The surface that the binder covered on its target, a bacterial protein tyrosine phosphatase, was made of loops and short stretches of helix. It offered a cluster of acidic side chains, a hydrophobic loop, an exposed arginine and several backbone groups available for hydrogen bonding. The binder, a miniprotein of 79 residues, met these features mainly with its fourth and fifth helices.

Target sequence: MSTEPKIRILYLCTGNSCRSQMAEAWTNHLKGHLIEARSAGVTPHGLDPGAVKAMAEAGLDISGQSSKDVDTLEHLEFDYVITLCDNAQRACPVFPAKTRVLHLPFDDPPRLAASARTEEEAMMHYRRVRDEIKAFVEKLPEVLTRDE

Starting binder sequence: QSELERLQLRFTEAMGEDFLRLARKFGVEAPPEELLERVDEEARKNDEAGRALYELIQKNPEALEVHRKARKAIARRDQ

Predicted complex (target, then binder):
Amino acid sequence: MSTEPKIRILYLCTGNSCRSQMAEAWTNHLKGHLIEARSAGVTPHGLDPGAVKAMAEAGLDISGQSSKDVDTLEHLEFDYVITLCDNAQRACPVFPAKTRVLHLPFDDPPRLAASARTEEEAMMHYRRVRDEIKAFVEKLPEVLTRDE
Amino acid sequence: QSELERLQLRFTEAMGEDFLRLARKFGVEAPPEELLERVDEEARKNDEAGRALYELIQKNPEALEVHRKARKAIARRDQ
């Protein structure tokens, strides 16, 4: 039986606190047979408790994942780097020629939640973005290899 | 001068003519204190430019560290 190496994806946010953590977890859960996903931040600042709670509601425990600086991953090779916000795109490191860098922005749940009046309103933002990221991940890897 | 302008100038000075030649090759014109960010923008759009910049930075450990600081400064500016 022939086995091909997994596609390696890095999800990059500014803080590596919410969106990139969700994307890493969804990708490894739903597509782990094809894709090895990691996440990082340009200026990491800790795993967001709302992200942990939202993912736990969907059955995924991310509490063991870490918020980490993209520069600590320089020893790894990636086939794709996906920036998840405009700030991450502008501050993205330079990668080797084999790596394709793509931009796929999602709303920022911690920022949206900051204006919420209740915890339930705050969590609605986390759940929506969690589910939007899941929907994108369900299209992997085909959405990355299409000629667009 | 802002922190980002000082870091960009430092990068341009550390890399010297090799970086200026790279910028000219890819049609990037800017003052030395703005040049790195403009080259980074081109590198995101143009794989050949990105490869050239990557290879050049890897040869110079001081430039690599300054580039890391500049990216973090961009992230702080844009927050």
């Amino acid at each position: 039986m022939s086995t091909e190496p997994k596609i390696r994806i890095l999800y990059l946010c500014t803080g590596n606190s919410c969106r990139s953590q969700m994307a890493e977890a969804w990708t490894n859960h739903l597509k782990g047979h094809l894709i090895e996903a990691r996440s990082a931040g340009v200026t990491p600042h800790g795993l967001d408790p709302g992200a942990v709670k939202a993912m736990a509601e969907a059955g995924l425990d991310i509490s063991g994942q870490s918020s980490k600086d993209v520069d600590t991953l320089e020893h790894l090779e990636f086939d794709y780097v996906i920036t998840l916000c405009d700030n991450a795109q502008r501050a993205c490191p330079v990668f080797p020629a084999k790596t394709r860098v793509l931009h796929l922005p999602f709303d920022d749940p911690p920022r949206l939640a900051a204006s919420a009046r209740t915890e339930e309103e705050a969590m609605m933002h986390y759940r929506r973005v969690r589910d939007e990221i899941k929907a994108f991940v369900e299209k992997l890897p085909e959405v990355l290899t299409r000629d667009e | 001068q802002s922190e980002l302008e000082r870091l960009q100038l430092r990068f341009t000075e550390a890399m010297g003519e090799d970086f200026l030649r790279l910028a000219r090759k890819f049609g990037v014109e800017a003052p030395p204190e703005e040049l790195l960010e403009r080259v980074d923008e081109e590198a995101r759009k143009n794989d050949e430019a990105g490869r050239a910049l990557y290879e050049l930075i890897q040869k110079n450990p001081e430039a690599l560290e300054v580039h890391r600081k500049a990216r973090k400064a961009i992230a702080r500016r844009d927050q």

All structures and changes in binding described here were predicted, not measured. Each trial applied its swaps to the template, meaning the best design so far, which at the outset was the starting binder.

In the first trial, Arg68His with Ala75Tyr produced far looser predicted binding than the template. On the binder's fifth helix, Arg68 had rested against target Asp71 and formed a salt bridge with target Glu74, while Ala75 had sat against target Val42, its backbone hydrogen bonded to target Asn87. The variant could not be placed reliably. A shorter, mostly neutral histidine may have lost the bridge, and tyrosine may have been too large, but their effects could not be separated.

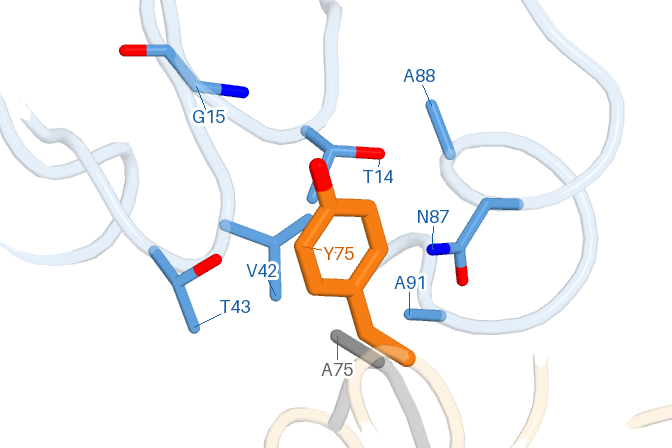
Ala75Tyr laid onto the template's pose near target Val42, Thr43 and Asn87, with the old side chain gray, the new one orange and target residues blue. In every panel, a dashed line is a polar contact in that particular model; the text follows the consensus of the predictions, so the two can differ.

The Ala75Leu swap, tried alone, compromised predicted affinity for the target. Again no dependable model of the complex emerged. Since leucine and tyrosine are both much larger than alanine, the likeliest reading was that the helix lay too close to target Val42 and Asn87 to admit a bulky side chain.

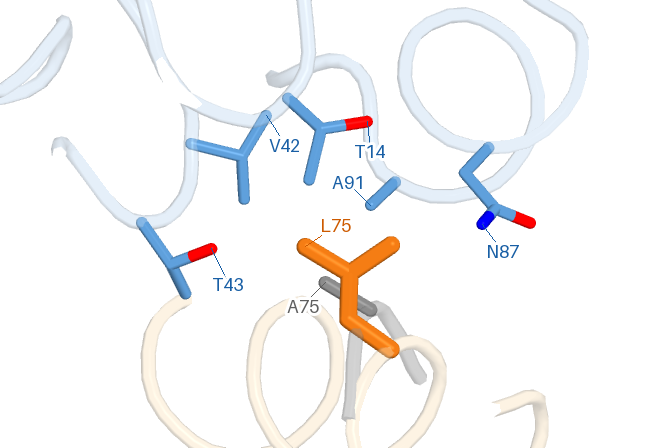
Ala75Leu among target Thr14, Val42, Thr43, Asn87 and Ala91.

Asp47Pro, in the fourth helix, left computed binding about where it was, and the template stood. Neither aspartate nor proline made lasting contact with the target. Elsewhere, binder Ile74 lost its packing against target Arg90, without evident net cost.

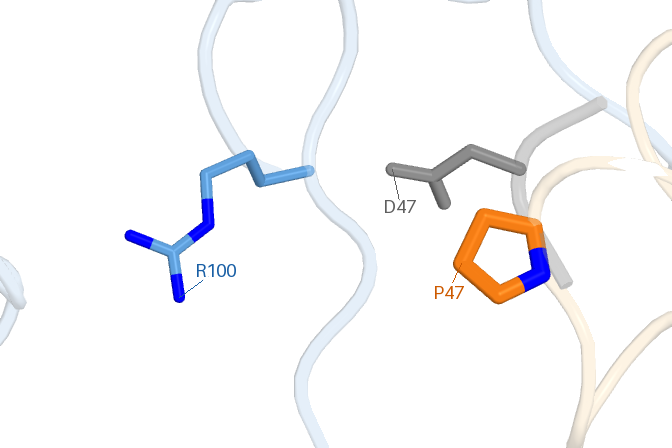
Asp47Pro, with target Arg100 nearby.

The effect of Arg51Gln on predicted target engagement was a large improvement. Arginine, on the binder's fourth helix, had simply leaned on target Ala97. Glutamine kept that contact and added a hydrogen bond to the same residue's backbone. Loops often leave backbone groups without partners, and the shorter, neutral amide apparently had the reach to satisfy one. This variant became the template.

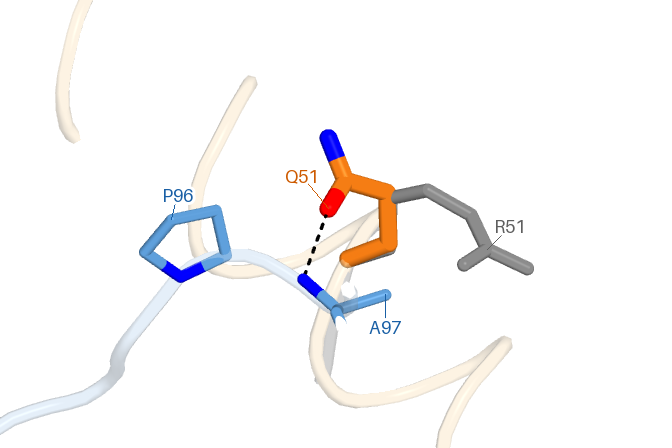
Arg51Gln beside target Pro96 and Ala97.

After Asp47Pro was tried again, now alongside Gln51, the binder was predicted to hold the target more tightly than the template did. Old and new residues alike only grazed target Ala97, so contacts did not explain the gain. Proline restricts the backbone and may have steadied the start of the helix bearing Gln51, a benefit that might have mattered little while arginine occupied that position. The swap was kept.

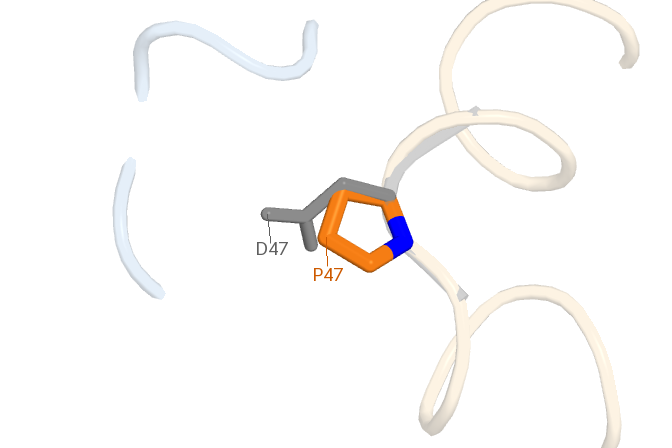
Asp47Pro, with no target residue close enough to be drawn.

Asp78Arg, when compared with the template, produced looser modelled binding. Near the end of the binder's fifth helix, aspartate had lain against target Arg90 in a salt bridge. Its replacement found no stable partner, and probably added repulsion where binder Arg77 already stood close to the same positive charge. New packing between binder Ile74 and target Ala91 did not make up the loss.

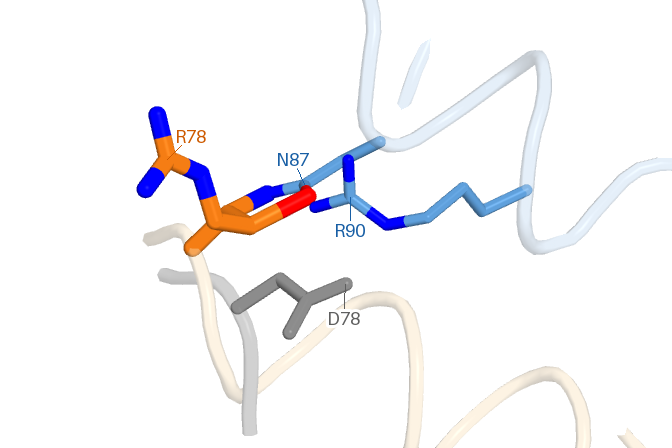
Asp78Arg near target Asn87 and Arg90.

The paired swaps Gly50Lys and Gln51Arg lowered expected affinity. Glycine had scarcely reached target Val94 and Phe95, whereas lysine lay against Phe95 and hydrogen bonded to the backbone of target Thr99. Binder Ile74 also gained contact with target Ala91. Arginine at position 51, however, gave up the hydrogen bond to target Ala97. Given the earlier result for glutamine alone, that reversal was the probable cause, and the lysine's own worth remained unknown.

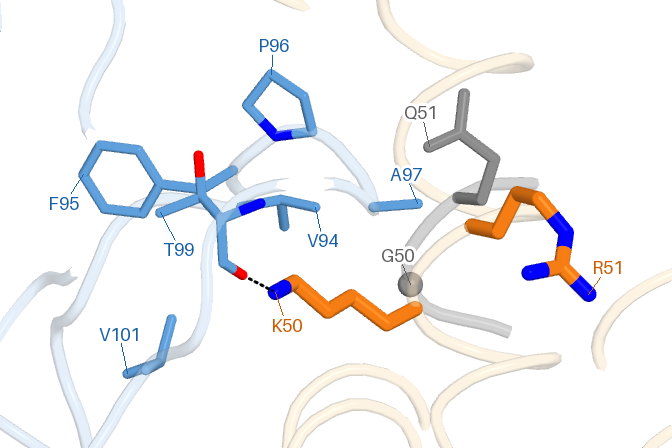
Gly50Lys and Gln51Arg along target Val94, Phe95, Pro96, Ala97 and Thr99.

Gln79Ile pushed predicted binding downward. The binder's terminal glutamine had brushed target Thr14, Thr43 and Asn87, and isoleucine kept no regular contact at all. An amide plausibly suited these polar neighbors better than a branched hydrocarbon, although such faint contacts made the explanation tentative.

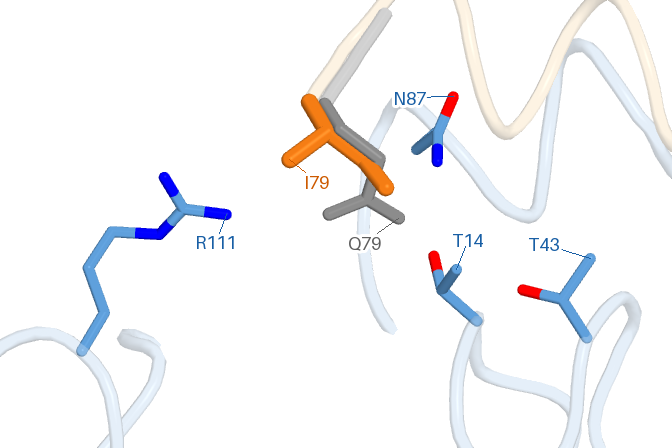
Gln79Ile near target Thr14, Thr43, Asn87 and Arg111.

With Asp40Leu, modelled engagement of the target was comparable to the template's. This position on the binder's third helix lay at the edge of the interface, where either side chain only skimmed target Val94. Exchanging a charge for a hydrophobic group created no real packing, and the swap was not retained.

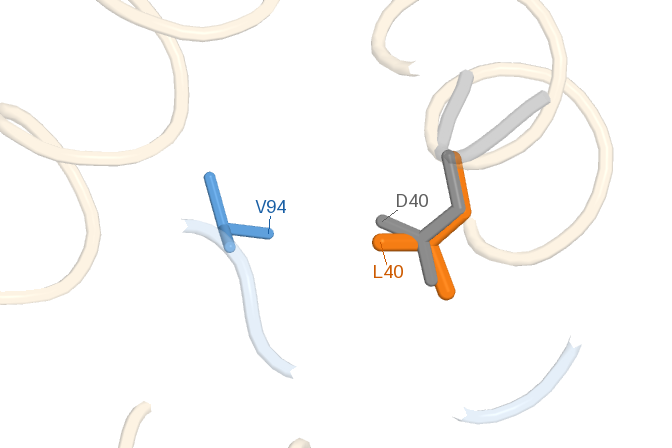
Asp40Leu beside target Val94.

After Arg71Ala, the binder was predicted to hold the target far more loosely than the template did. From the fifth helix, arginine had formed a salt bridge with target Asp71, hydrogen bonded to the backbone of target Ala91, and lain against target Ala91 and Pro93. Alanine preserved only the packing against Ala91. The size of the loss suggested that the whole side chain was useful, with its charged tip supplying polar bonds and its length spanning the nonpolar surface.

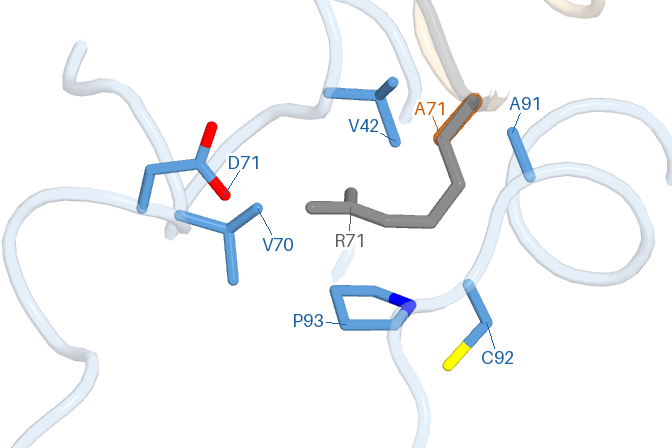
Arg71Ala facing target Asp71, Ala91, Cys92 and Pro93.

Asp40Met produced tighter computed binding than the template and was carried forward. Where aspartate had grazed target Val94, methionine lightly touched target Arg90 and Cys92. These contacts were too slight to account for the gain. Because leucine had changed little here, removal of the charge seemed an insufficient reason, and methionine's longer, more flexible chain may have mattered.

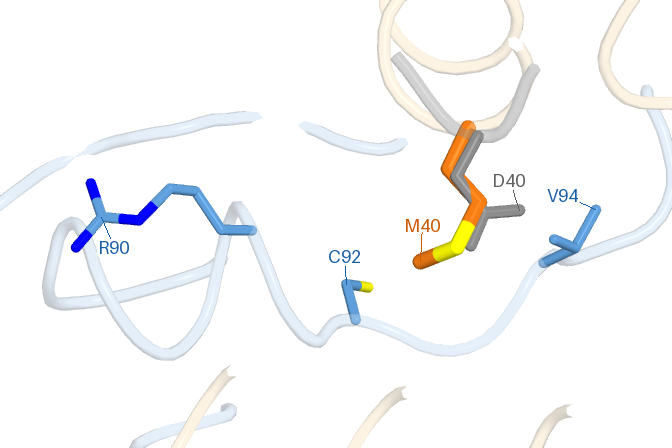
Asp40Met near target Arg90, Cys92 and Val94.

Together, Tyr54Phe and Ile74Leu weakened predicted affinity. On the binder's fourth helix, phenylalanine covered target Val94, Phe95 and Pro96 just as tyrosine had. On the fifth, isoleucine had pressed against target Arg90, whereas leucine made only glancing contact with target Arg90 and Ala91. The visible loss was therefore at position 74, though a cost from removing the tyrosine hydroxyl could not be excluded.

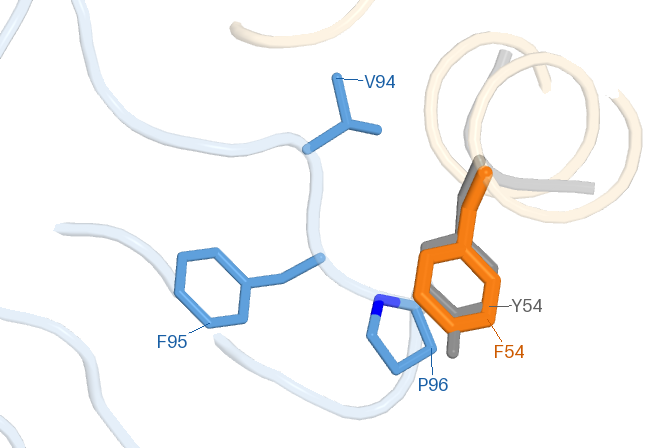
Tyr54Phe against target Val94, Phe95 and Pro96.

Ile74Val moved expected binding downward. Valine retained isoleucine's branching near the backbone and still rested on target Arg90, so no contact was obviously lost. Being one carbon smaller, it may have covered that arginine's hydrocarbon stem less fully. Taken with the leucine variant, this suggested that both size and shape counted here.

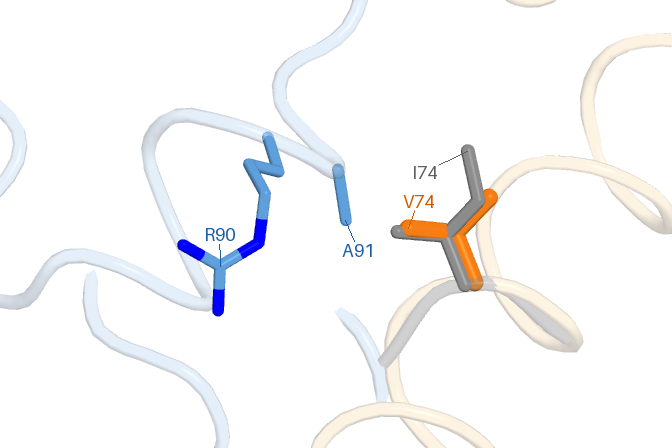
Ile74Val beside target Arg90 and Ala91.

The effect of Lys72Leu was reduced engagement in the model. The binder's lysine had formed salt bridges with target Asp69 and Asp71, hydrogen bonded to the backbone of target Val42, and touched target Thr43. Leucine kept only the contact with Thr43. Without an amino group it could serve none of the polar partners, which probably explained the decline.

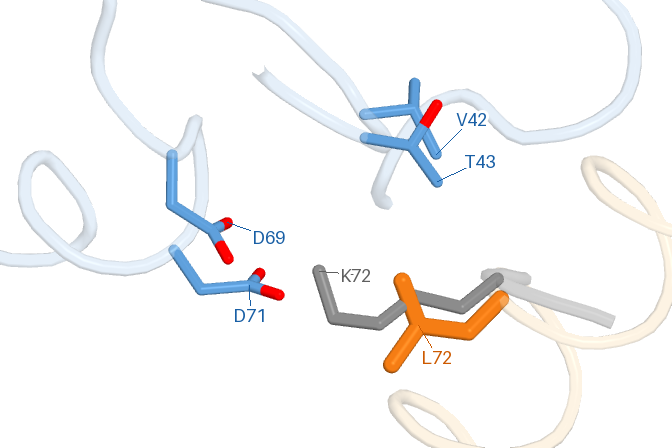
Lys72Leu among target Val42, Thr43, Asp69 and Asp71.

After Ile57Leu and Leu64Lys, the binder was expected to grip the target more tightly than the template did. On its fourth helix, Leu57 settled against target Val94, which isoleucine had hardly reached. On its fifth, Lys64 turned a marginal contact with target Glu74 into a salt bridge. Hydrogen bonds also appeared from binder Arg71 to the backbone of target Ala91, and from binder Gln79 to target Thr43. Each swap matched the chemistry opposite it, but neither was tested alone. Both entered the template.

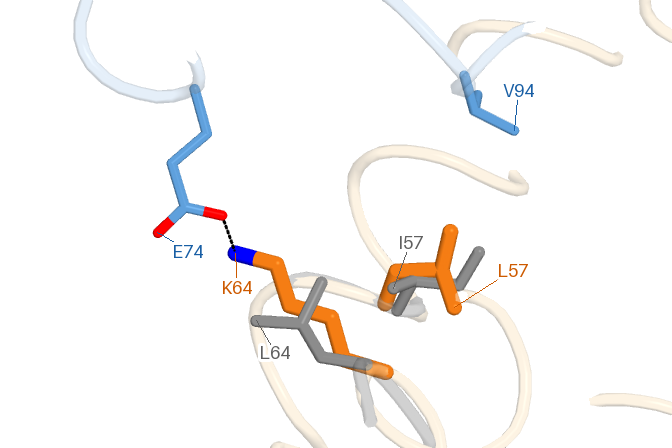
Leu64Lys and Ile57Leu, with target Glu74 and Val94.

Gln51Arg with Asp78Glu produced looser predicted binding than this template. Arginine again touched target Ala97 without bonding to its backbone. Glutamate, despite carrying aspartate's charge, did not maintain the salt bridge to target Arg90, perhaps because its extra length misplaced the carboxylate. Binder Leu57 also lost its packing against target Val94, and binder Arg71 its hydrogen bond to target Ala91. The glutamate's share of the decline could not be isolated.

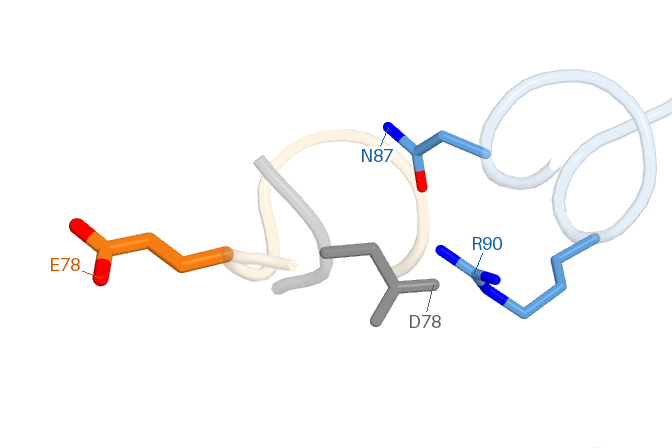
Asp78Glu near target Asn87 and Arg90.

The best design overall thus carried Asp40Met, Asp47Pro, Arg51Gln, Ile57Leu and Leu64Lys. Its predicted binding was far better than the starting binder's, and its interface was modelled with confidence.

Final binder sequence: QSELERLQLRFTEAMGEDFLRLARKFGVEAPPEELLERVMEEARKNPEAGQALYELLQKNPEAKEVHRKARKAIARRDQ

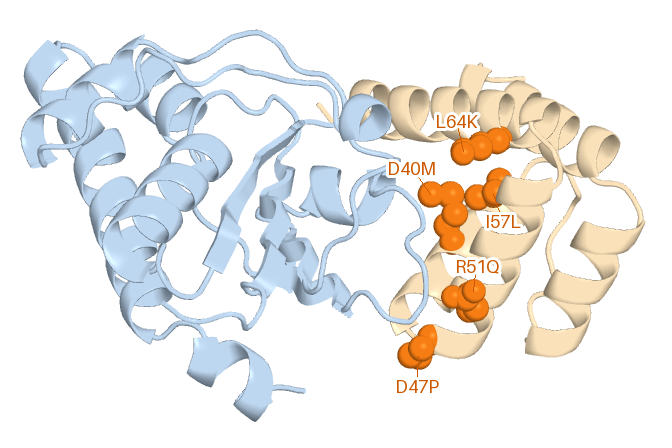
The whole final complex, with the target pale blue, the binder pale orange and the side chains that differ from the start as orange spheres.

Against the target's acidic cluster of Asp69, Asp71 and Glu74, the predictions favored long, positive side chains on the binder. The evidence was clearest for Arg71 and Lys72, with Lys64 and Arg68 tested only in combinations. Along the target loop from Val94 to Ala97, they favored a hydrophobic face, supplied by binder Leu53, Tyr54 and Leu57, and especially a glutamine at binder position 51 to bond with the backbone. At target Arg90, they favored the binder's Ile74 for packing and Asp78 for charge. At the binder's margins, Met40, the polar Gln79 and, once Gln51 was present, Pro47 were preferred for less certain reasons. The predictions disfavored bulk at binder position 75, arginine at 51 or 78, a smaller side chain at 74, and nonpolar replacements at 71, 72 or 79.